Designing an antibody against a DUF4265 protein

A tryptophan sits in a loop near the end of our target, a DUF4265 domain-containing protein from Micrococcaceae. It offers a broad ring to lean against and a ring NH that can donate a hydrogen bond. The rest of the site includes helices rich in acidic residues and short stretches of strand.

The target sequence is: MVKISDNRFFVYFRRGAAGIVDAREALAIHDLSTAEVGDESFSVVAEGLSFQVWLDESAQAADQARIAAEDSGIAALAACDTRFLVEVADLPAALDEINTMMELQGALQDACNGFLVLAWNGGVVEPWDVSS

The starting binder is an antibody Fv: VH: QVQLQQSGAELVRPGTSVKMSCKAAGYTSTAFHMGWIKQRPGHGLEWIGDIYPRTGNANYNEKFKVKATLTADTSSVTAYMQLSSLTSEDSAIYYCTRPVTGFFHYWGQGTLVTVSA VL: DIVMTQSPSSLAMSVGQKVTLSCKSSQSLVEIYTGSKYLAWYQQKPGQSPKMLVYFASNRASGVPDRFIGSGSGTDFTLTISSVQAEDLADYFCQQAKKKPVTFGAGTKLELK

This is the structural model for those sequences.
Amino acid sequence: MVKISDNRFFVYFRRGAAGIVDAREALAIHDLSTAEVGDESFSVVAEGLSFQVWLDESAQAADQARIAAEDSGIAALAACDTRFLVEVADLPAALDEINTMMELQGALQDACNGFLVLAWNGGVVEPWDVSS
Amino acid sequence: QVQLQQSGAELVRPGTSVKMSCKAAGYTSTAFHMGWIKQRPGHGLEWIGDIYPRTGNANYNEKFKVKATLTADTSSVTAYMQLSSLTSEDSAIYYCTRPVTGFFHYWGQGTLVTVSA
Amino acid sequence: DIVMTQSPSSLAMSVGQKVTLSCKSSQSLVEIYTGSKYLAWYQQKPGQSPKMLVYFASNRASGVPDRFIGSGSGTDFTLTISSVQAEDLADYFCQQAKKKPVTFGAGTKLELK
Repeated sequence: MVKISDNRFFVYFRRGAAGIVDAREALAIHDLSTAEVGDESFSVVAEGLSFQVWLDESAQAADQARIAAEDSGIAALAACDTRFLVEVADLPAALDEINTMMELQGALQDACNGFLVLAWNGGVVEPWDVSS
Repeated sequence: QVQLQQSGAELVRPGTSVKMSCKAAGYTSTAFHMGWIKQRPGHGLEWIGDIYPRTGNANYNEKFKVKATLTADTSSVTAYMQLSSLTSEDSAIYYCTRPVTGFFHYWGQGTLVTVSA
Repeated sequence: DIVMTQSPSSLAMSVGQKVTLSCKSSQSLVEIYTGSKYLAWYQQKPGQSPKMLVYFASNRASGVPDRFIGSGSGTDFTLTISSVQAEDLADYFCQQAKKKPVTFGAGTKLELK
């Protein structure tokens, strides 16, 4: 079991696949409301859980995608250069209410066809579109 | 409100092709997949494939890779499916879908294709 | 491909009865890192498109009545209708989203006595 000191997850994708508007629209389809909307961020409060979402288009996103590809053996991840970075305010609570976090993770993956990477256990979940 | 509006029924001859459409109404984003499912009595529901309109990237069920061709028009948020070399086995209702995390939250009304000699 | 096996193939029930539908997959539908269960249930009424009832095994889709209860894990899943209503006459399909190609069960037809 990975220690809960790292409370983040990421959704990696290729530049241009999605932005904040696309992410918010995908969340709305999953009945997830967004608040505190900025140019590159928003928050989600659902079922007593709180999440902060950032769009990271920096070179660090590409560097971390390459590291994640190496660590996971999933070569396609190395082609990613953008990510949604999500901070889970109370990870133990979110894990106890896992359906809410799964909705958010799924909505973000759908919005950008992205790779889900979990900081706390090193897990990688491939996007819907894996065969191209 | 999100809606998938499919083109009308088709009555066609064996050996020909048909192209049907699905327009995603009520969306402003193109950051989603549009999928296609075949329903024929006695054969249940079969996933044909999907397309990501923003990139044009299509995924096919290997069973349909020769039969079906998926395309999209990003500006109108419309997906297309062409079925080639039609036979009576292609007579079915074809649904347009919008998968979200691999689950089909939204379905078009279906396009009935009847292949008749 | 992941094979989805539904039982029973048909079922006749009276209004108010509890219905339990079974869906078994040939492989686990659980994603081990997230705990997500890649199983959905659909209802298709005569002459209509399918409608999703449940996704991620137990999450009800928007607007779906509380009487529809999805449960299960691994390879064994159930849809329970706690008190069947007249409008529940339909075919019910399960579907896995763990691996492509996406596959459906053959369905269970629910009929009223």

Residues are numbered sequentially along each chain, without an antibody numbering scheme, and the target's tryptophan is Trp128. Each mutant is made from the best design so far, called the parent, and compared with it. All structures and binding effects here are computed rather than measured, so they may be mistaken.

Here heavy-chain Tyr52Phe + light-chain Phe56Thr is predicted to raise binding. Without its hydroxyl, the heavy-chain ring still only grazes the target, now at Asp110 and Asp129. The smaller light-chain threonine keeps the contact with target Met102. Elsewhere, heavy-chain His33 gains a hydrogen bond to target Asp129, and heavy-chain Trp47 meets target Trp128. The benefit may be indirect, and neither substitution can claim it alone. This mutant becomes the parent.

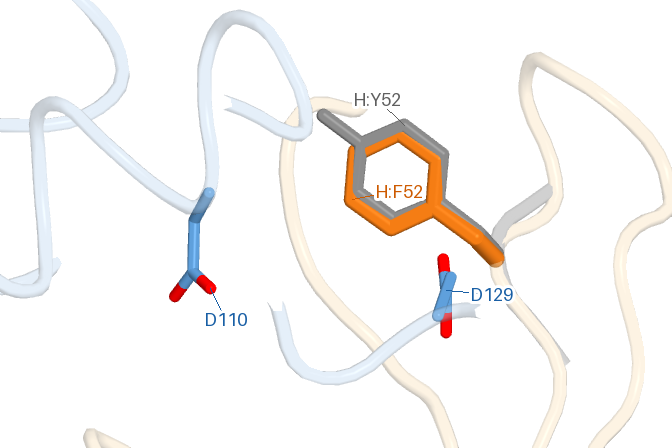
Heavy-chain Tyr52Phe near target Asp110 and Asp129, with the old binder laid onto the new pose, the old side chain gray, the new one orange and target residues blue. The close-ups each come from a single predicted structure, whose polar contacts are dashed; a bond that most other predictions lack is treated as absent in the text.

For heavy-chain His33Tyr + light-chain Thr56Phe, predicted affinity is sharply down. The tyrosine keeps histidine's hydrogen bond to target Asp129 and adds one to Asn113, but gives up the packing against Trp128. The restored phenylalanine only brushes target Met102. An extra hydrogen bond need not make a better interface, and the parent stays.

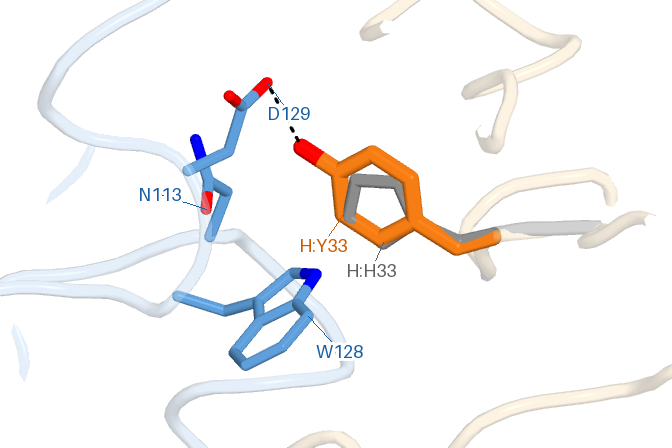
Heavy-chain His33Tyr with target Asn113, Trp128 and Asp129, the old binder overlaid on the new pose.

Checked in silico, heavy-chain Asp50Asn + heavy-chain Phe103Met + light-chain Thr56Val looks like a downgrade. Asparagine removes a negative charge close to target Asp129, but loses aspartate's hydrogen bond to target Trp128, which may be worth more than the relief from repulsion. Heavy-chain position 103 has no stable target contact either way, and valine meets target Met102 as threonine does.

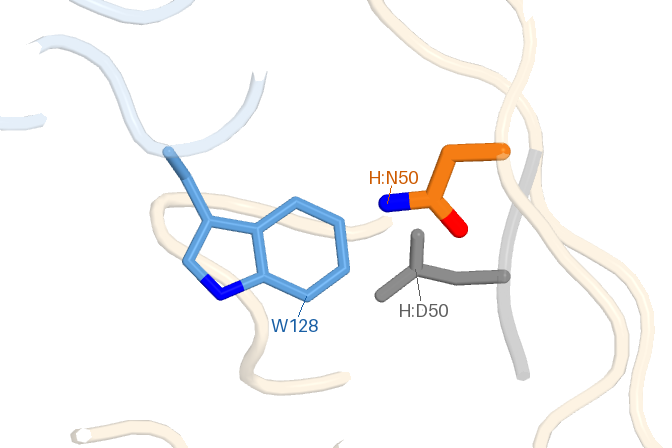
Heavy-chain Asp50Asn beside target Trp128.

Here heavy-chain Phe103Trp + light-chain Ser36Pro + light-chain Tyr38Arg + light-chain Thr56Tyr greatly lowers predicted binding. The proline and new tyrosine maintain contact with target Met102, the arginine just reaches target Val125, and the new tryptophan finds no lasting partner. Light-chain Tyr33 loses its backbone hydrogen bond to target Asn121, perhaps because proline constrains the light-chain loop they share.

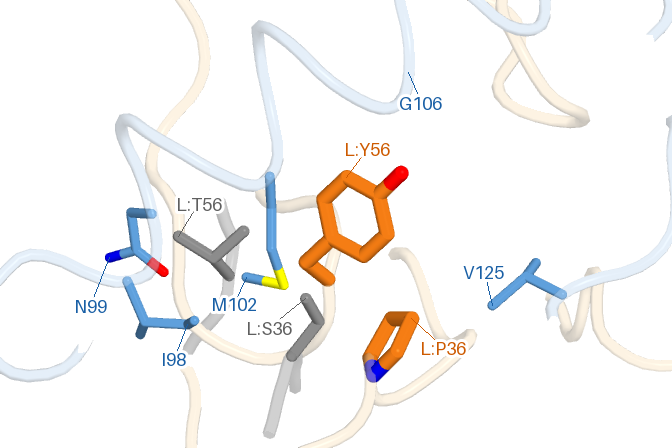
Light-chain Thr56Tyr + Ser36Pro around target Ile98, Asn99, Met102 and Val125.

For heavy-chain Val100Pro + light-chain Tyr33Asn + light-chain Ser36Tyr + light-chain Lys100Arg, the affinity prediction points steeply down. No reliable bound structure emerges. In the parent these positions touch target His30, Gly123, Met102 and Trp128 respectively, so much of the interface changes at once and the cause cannot be singled out.

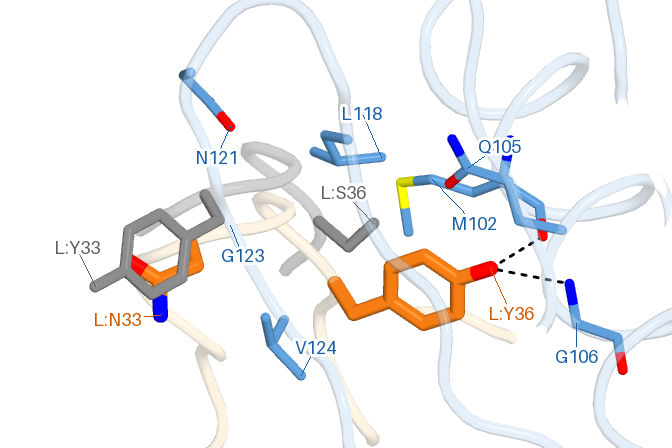
Light-chain Tyr33Asn + Ser36Tyr with target Met102, Asn121 and Gly123.

On a computational check, light-chain Glu31Asn + light-chain Lys100Pro looks like a major downgrade. Asparagine retains only a trace of glutamate's contact with target Val125. Proline still rests against target Trp128 but loses lysine's hydrogen bond to that residue's backbone, as expected of a residue with no hydrogen-bond donor.

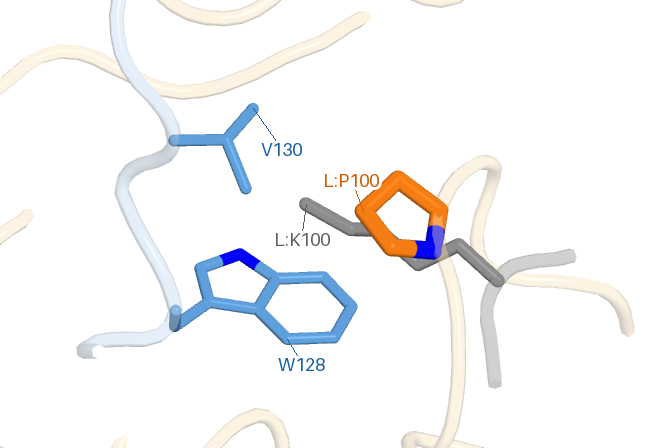
Light-chain Lys100Pro next to target Trp128 and Val130.

Here heavy-chain Thr28Pro + heavy-chain Ser29Gly + light-chain Tyr33Leu + light-chain Ser36Arg lowers modelled binding substantially. Both heavy-chain positions skim target Glu25 before and after, and leucine preserves tyrosine's contacts with target Asn121 and Gly123. The clearest change is at light-chain position 36, which leaves target Met102 for Val125 and a hydrogen bond to Gln105. Light-chain Glu31 loses its own contact with target Val125, possibly displaced by the long arginine.

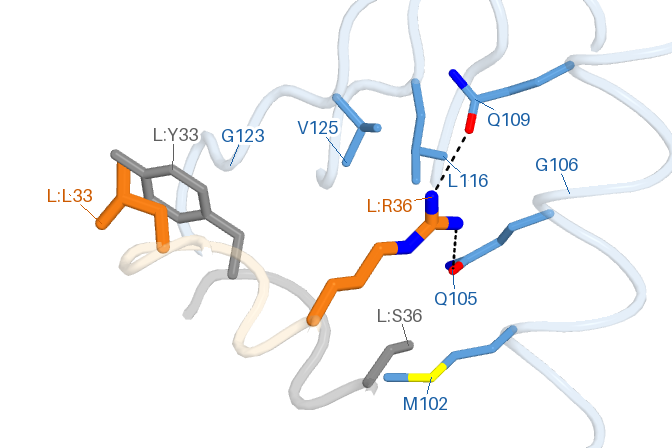
Light-chain Tyr33Leu + Ser36Arg among target Met102, Gln105, Gly123 and Val125.

With heavy-chain Phe103Met + light-chain Tyr33Thr + light-chain Asn59Gln + light-chain Lys100Leu, computed affinity is far down. The antibody cannot be placed with confidence, so its new contacts are unknown. Leucine's side chain cannot offer a hydrogen bond to the backbone of target Trp128, but the residues facing target Asn121 and Asn99 also change and could share the blame.

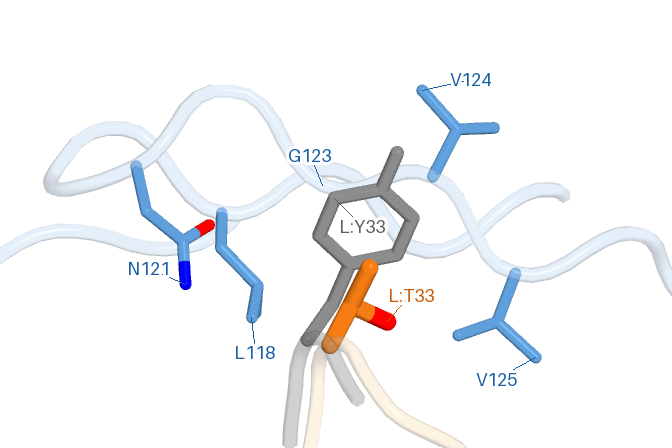
Light-chain Tyr33Thr with target Leu118, Asn121, Gly123 and Val125.

Checked in silico, heavy-chain Thr28Asn + heavy-chain Phe103Tyr looks like a large downgrade. Asparagine, like threonine, hardly touches target Glu25, and neither aromatic ring engages the target steadily. Heavy-chain Trp47 slips off target Trp128, but the contacts do little to explain so big a drop.

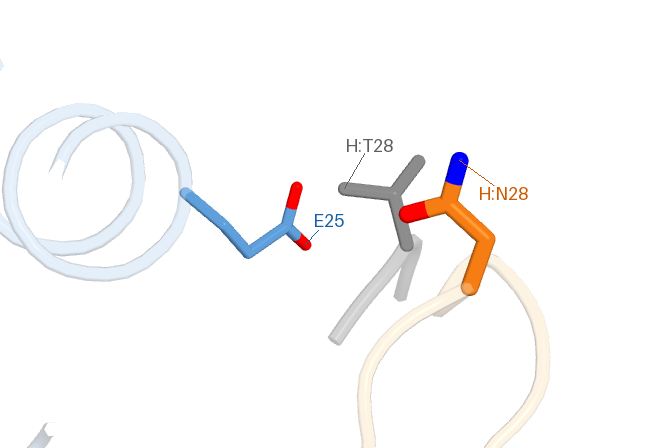
Heavy-chain Thr28Asn near target Glu25, the old binder overlaid on the new pose.

Here heavy-chain Arg98Ser + heavy-chain Thr101Asn + light-chain Tyr33Thr + light-chain Thr34Glu is predicted to lower binding severely. There is no trustworthy pose to inspect. In the parent, light-chain Thr34 lies at the edge of target Ile98, Leu116, Leu118 and Val125, a greasy setting that probably suits glutamate poorly. Losing an arginine while adding an acid could also hurt against this acidic site.

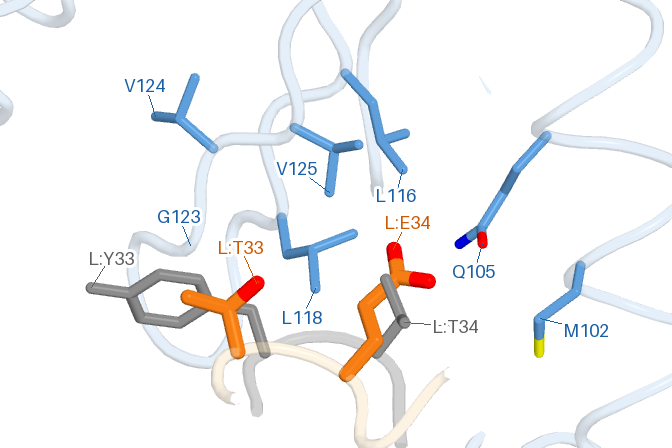
Light-chain Thr34Glu + Tyr33Thr with target Leu116, Leu118, Gly123 and Val125.

For heavy-chain Ser29Asn + heavy-chain Phe103Ile + light-chain Ser36Thr, predicted affinity is down. Asparagine keeps a faint contact with target Glu25, threonine stays against target Met102, and isoleucine makes no steady contact. Heavy-chain Trp47 again loses target Trp128. The contacts explain little, though heavy-chain Phe103 might be supporting the antibody's own shape.

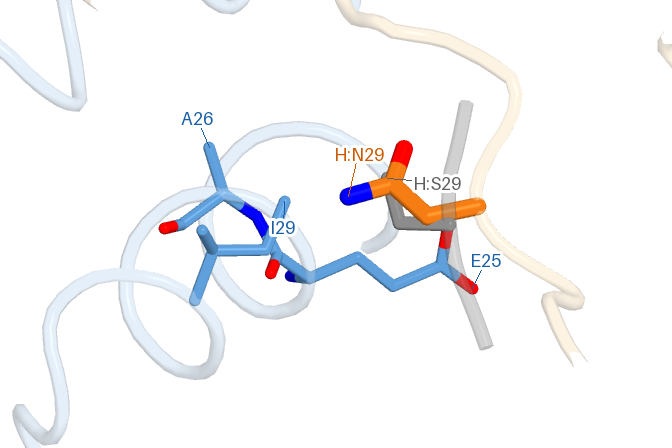
Heavy-chain Ser29Asn alongside target Glu25, Ala26 and Ile29.

In the calculations, heavy-chain Thr101Ile + heavy-chain Phe103Arg + light-chain Lys100Asp looks like a steep downgrade. No dependable complex is found. The parent's threonine lies against target Gly106, and its lysine bonds to the backbone of target Trp128. Aspartate in the lysine's place removes a side-chain donor and may be repelled by target Asp129.

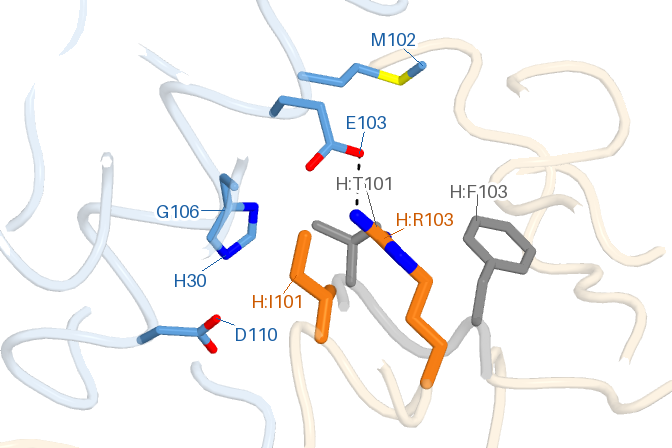
Heavy-chain Thr101Ile + Phe103Arg with target His30, Glu103, Gly106 and Asp110.

Here heavy-chain Ala31Leu + heavy-chain Pro99Gln + light-chain Ser36Phe + light-chain Lys99Gln raises predicted binding. Where alanine scarcely reaches the target, leucine nestles against its Asp22, Glu25, Ala26 and Ala111. Phenylalanine keeps serine's contact with target Met102 and adds Ile98, both natural partners for a nonpolar ring. The heavy-chain glutamine grazes target Trp128, while the light-chain one has no steady contact. Burying more surface may explain the gain, and all four substitutions pass into the new parent.

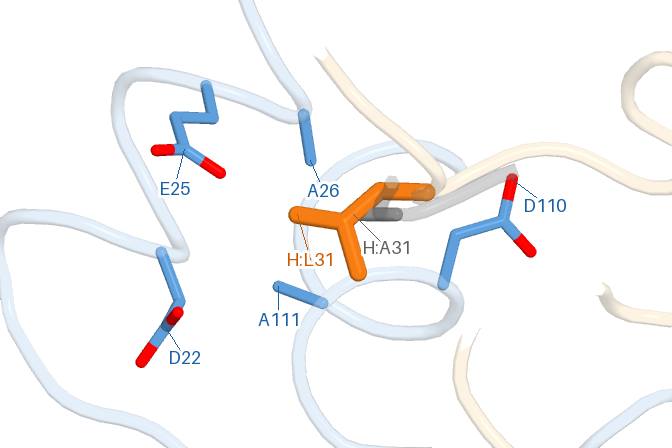
Heavy-chain Ala31Leu with target Asp22, Glu25, Ala26 and Ala111.

For heavy-chain Leu31Ala + heavy-chain Pro53Leu + heavy-chain Val100Ser, the affinity prediction points up. Serine turns valine's nonpolar contact with target His30 into a hydrogen bond. The restored alanine keeps only target Asp22, and heavy-chain position 53 still lacks a steady contact. The pose shifts, with heavy-chain Thr28 and Ser29 gaining hydrogen bonds to target Glu25 and Asp22 respectively. The bulk of heavy-chain Leu31 thus seems dispensable in this combination, which becomes the parent.

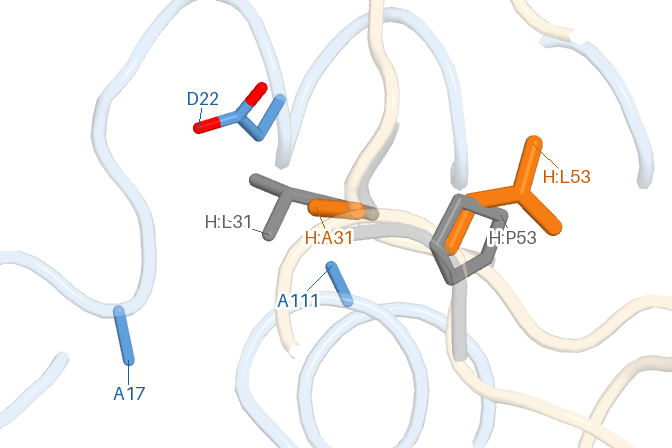
Heavy-chain Leu31Ala + Pro53Leu near target Ala17, Asp22 and Ala111, the old binder overlaid on the new pose.

Checked in silico, heavy-chain His33Asp + heavy-chain His105Ile looks like a severe downgrade. In the parent, heavy-chain His33 hydrogen-bonds to target Asp110 and Asp129 and leans on Trp128. Aspartate forfeits all of this and puts a negative charge near both acids. That is the likelier cause, since isoleucine preserves the other histidine's contact with target Ile29.

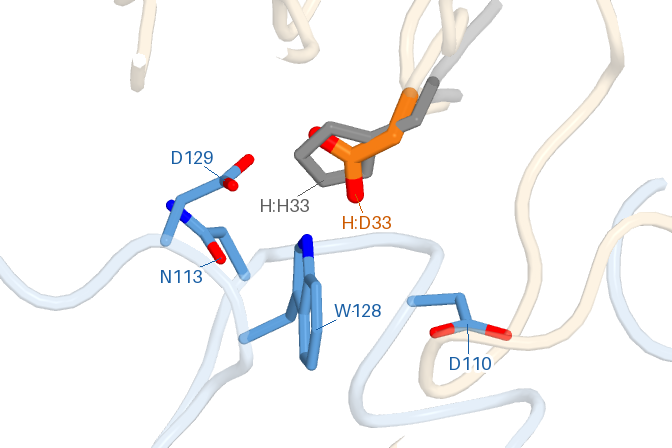
Heavy-chain His33Asp among target Asp110, Asn113, Trp128 and Asp129.

Here heavy-chain Ser100Lys + light-chain Lys100Tyr sharply lowers computed binding. The pose is too uncertain to read. Both replaced residues make hydrogen bonds in the parent, to target His30 and the backbone of target Trp128 respectively, and a long lysine and a rigid tyrosine may be unable to reproduce that geometry.

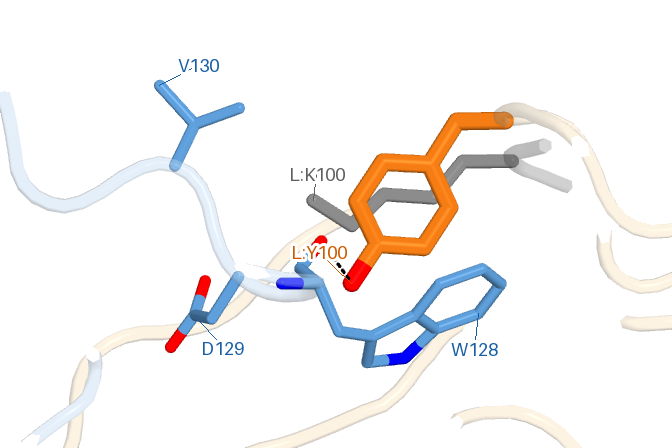
Light-chain Lys100Tyr with target Trp128, Asp129 and Val130.

For heavy-chain Thr101Ile + heavy-chain Tyr106Ala + light-chain Tyr55Ala, predicted affinity is about flat. Isoleucine sits on target Gly106 as threonine does. Trimming the tyrosines costs a heavy-chain contact with target Ile29 and light-chain hydrogen bonds to target His30 and Glu103. New packing of heavy-chain Ser100 and His105 against target His30 may compensate. The parent is kept.

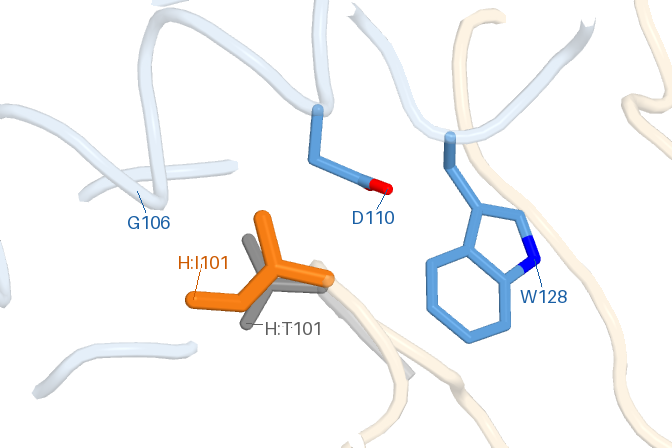
Heavy-chain Thr101Ile near target Gly106, Asp110 and Trp128.

The best design overall carries heavy-chain Tyr52Phe + Pro53Leu + Pro99Gln + Val100Ser and light-chain Ser36Phe + Phe56Thr + Lys99Gln. It is predicted to bind far better than the starting antibody, and its interface is modelled with confidence.

Its sequence is: VH: QVQLQQSGAELVRPGTSVKMSCKAAGYTSTAFHMGWIKQRPGHGLEWIGDIFLRTGNANYNEKFKVKATLTADTSSVTAYMQLSSLTSEDSAIYYCTRQSTGFFHYWGQGTLVTVSA VL: DIVMTQSPSSLAMSVGQKVTLSCKSSQSLVEIYTGFKYLAWYQQKPGQSPKMLVYTASNRASGVPDRFIGSGSGTDFTLTISSVQAEDLADYFCQQAKQKPVTFGAGTKLELK

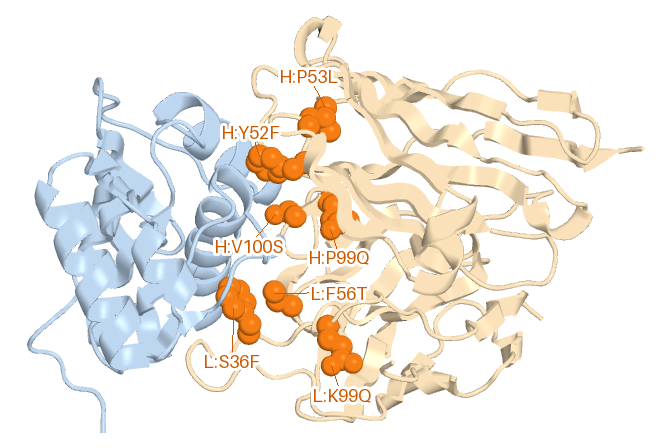
The whole final complex, with the target pale blue, the binder pale orange and side chains that differ from the start as orange spheres.

What does this target want? Every mutant combines substitutions, so lessons about single positions are inferences. Around target Trp128 and Asp129, the predictions favor side chains that both pack and hydrogen-bond: heavy-chain His33 and Asp50 and light-chain Lys100, backed by hydrogen bonds from heavy-chain Asn57 and Asn59. Along the helices, the favored design pairs heavy-chain Arg54 and Arg98 with target Asp22 and Asp110, and offers small hydroxyl side chains at heavy-chain positions 28, 29 and 100 to target Glu25, Asp22 and His30.

Near target Met102, the predictions favor combinations containing light-chain Phe36 and Thr56, with light-chain Tyr33 retained beside target Asn121 and Gly123. They also favor keeping heavy-chain Phe103, since every mutant that replaces it fares worse despite its lack of steady target contact. Heavy-chain Tyr106 and light-chain Tyr55 appear more negotiable. The predictions argue against adding acids near target Asp110 and Asp129, against replacing light-chain Tyr33 or Lys100, and against giving up the hydrogen bonds to target Trp128.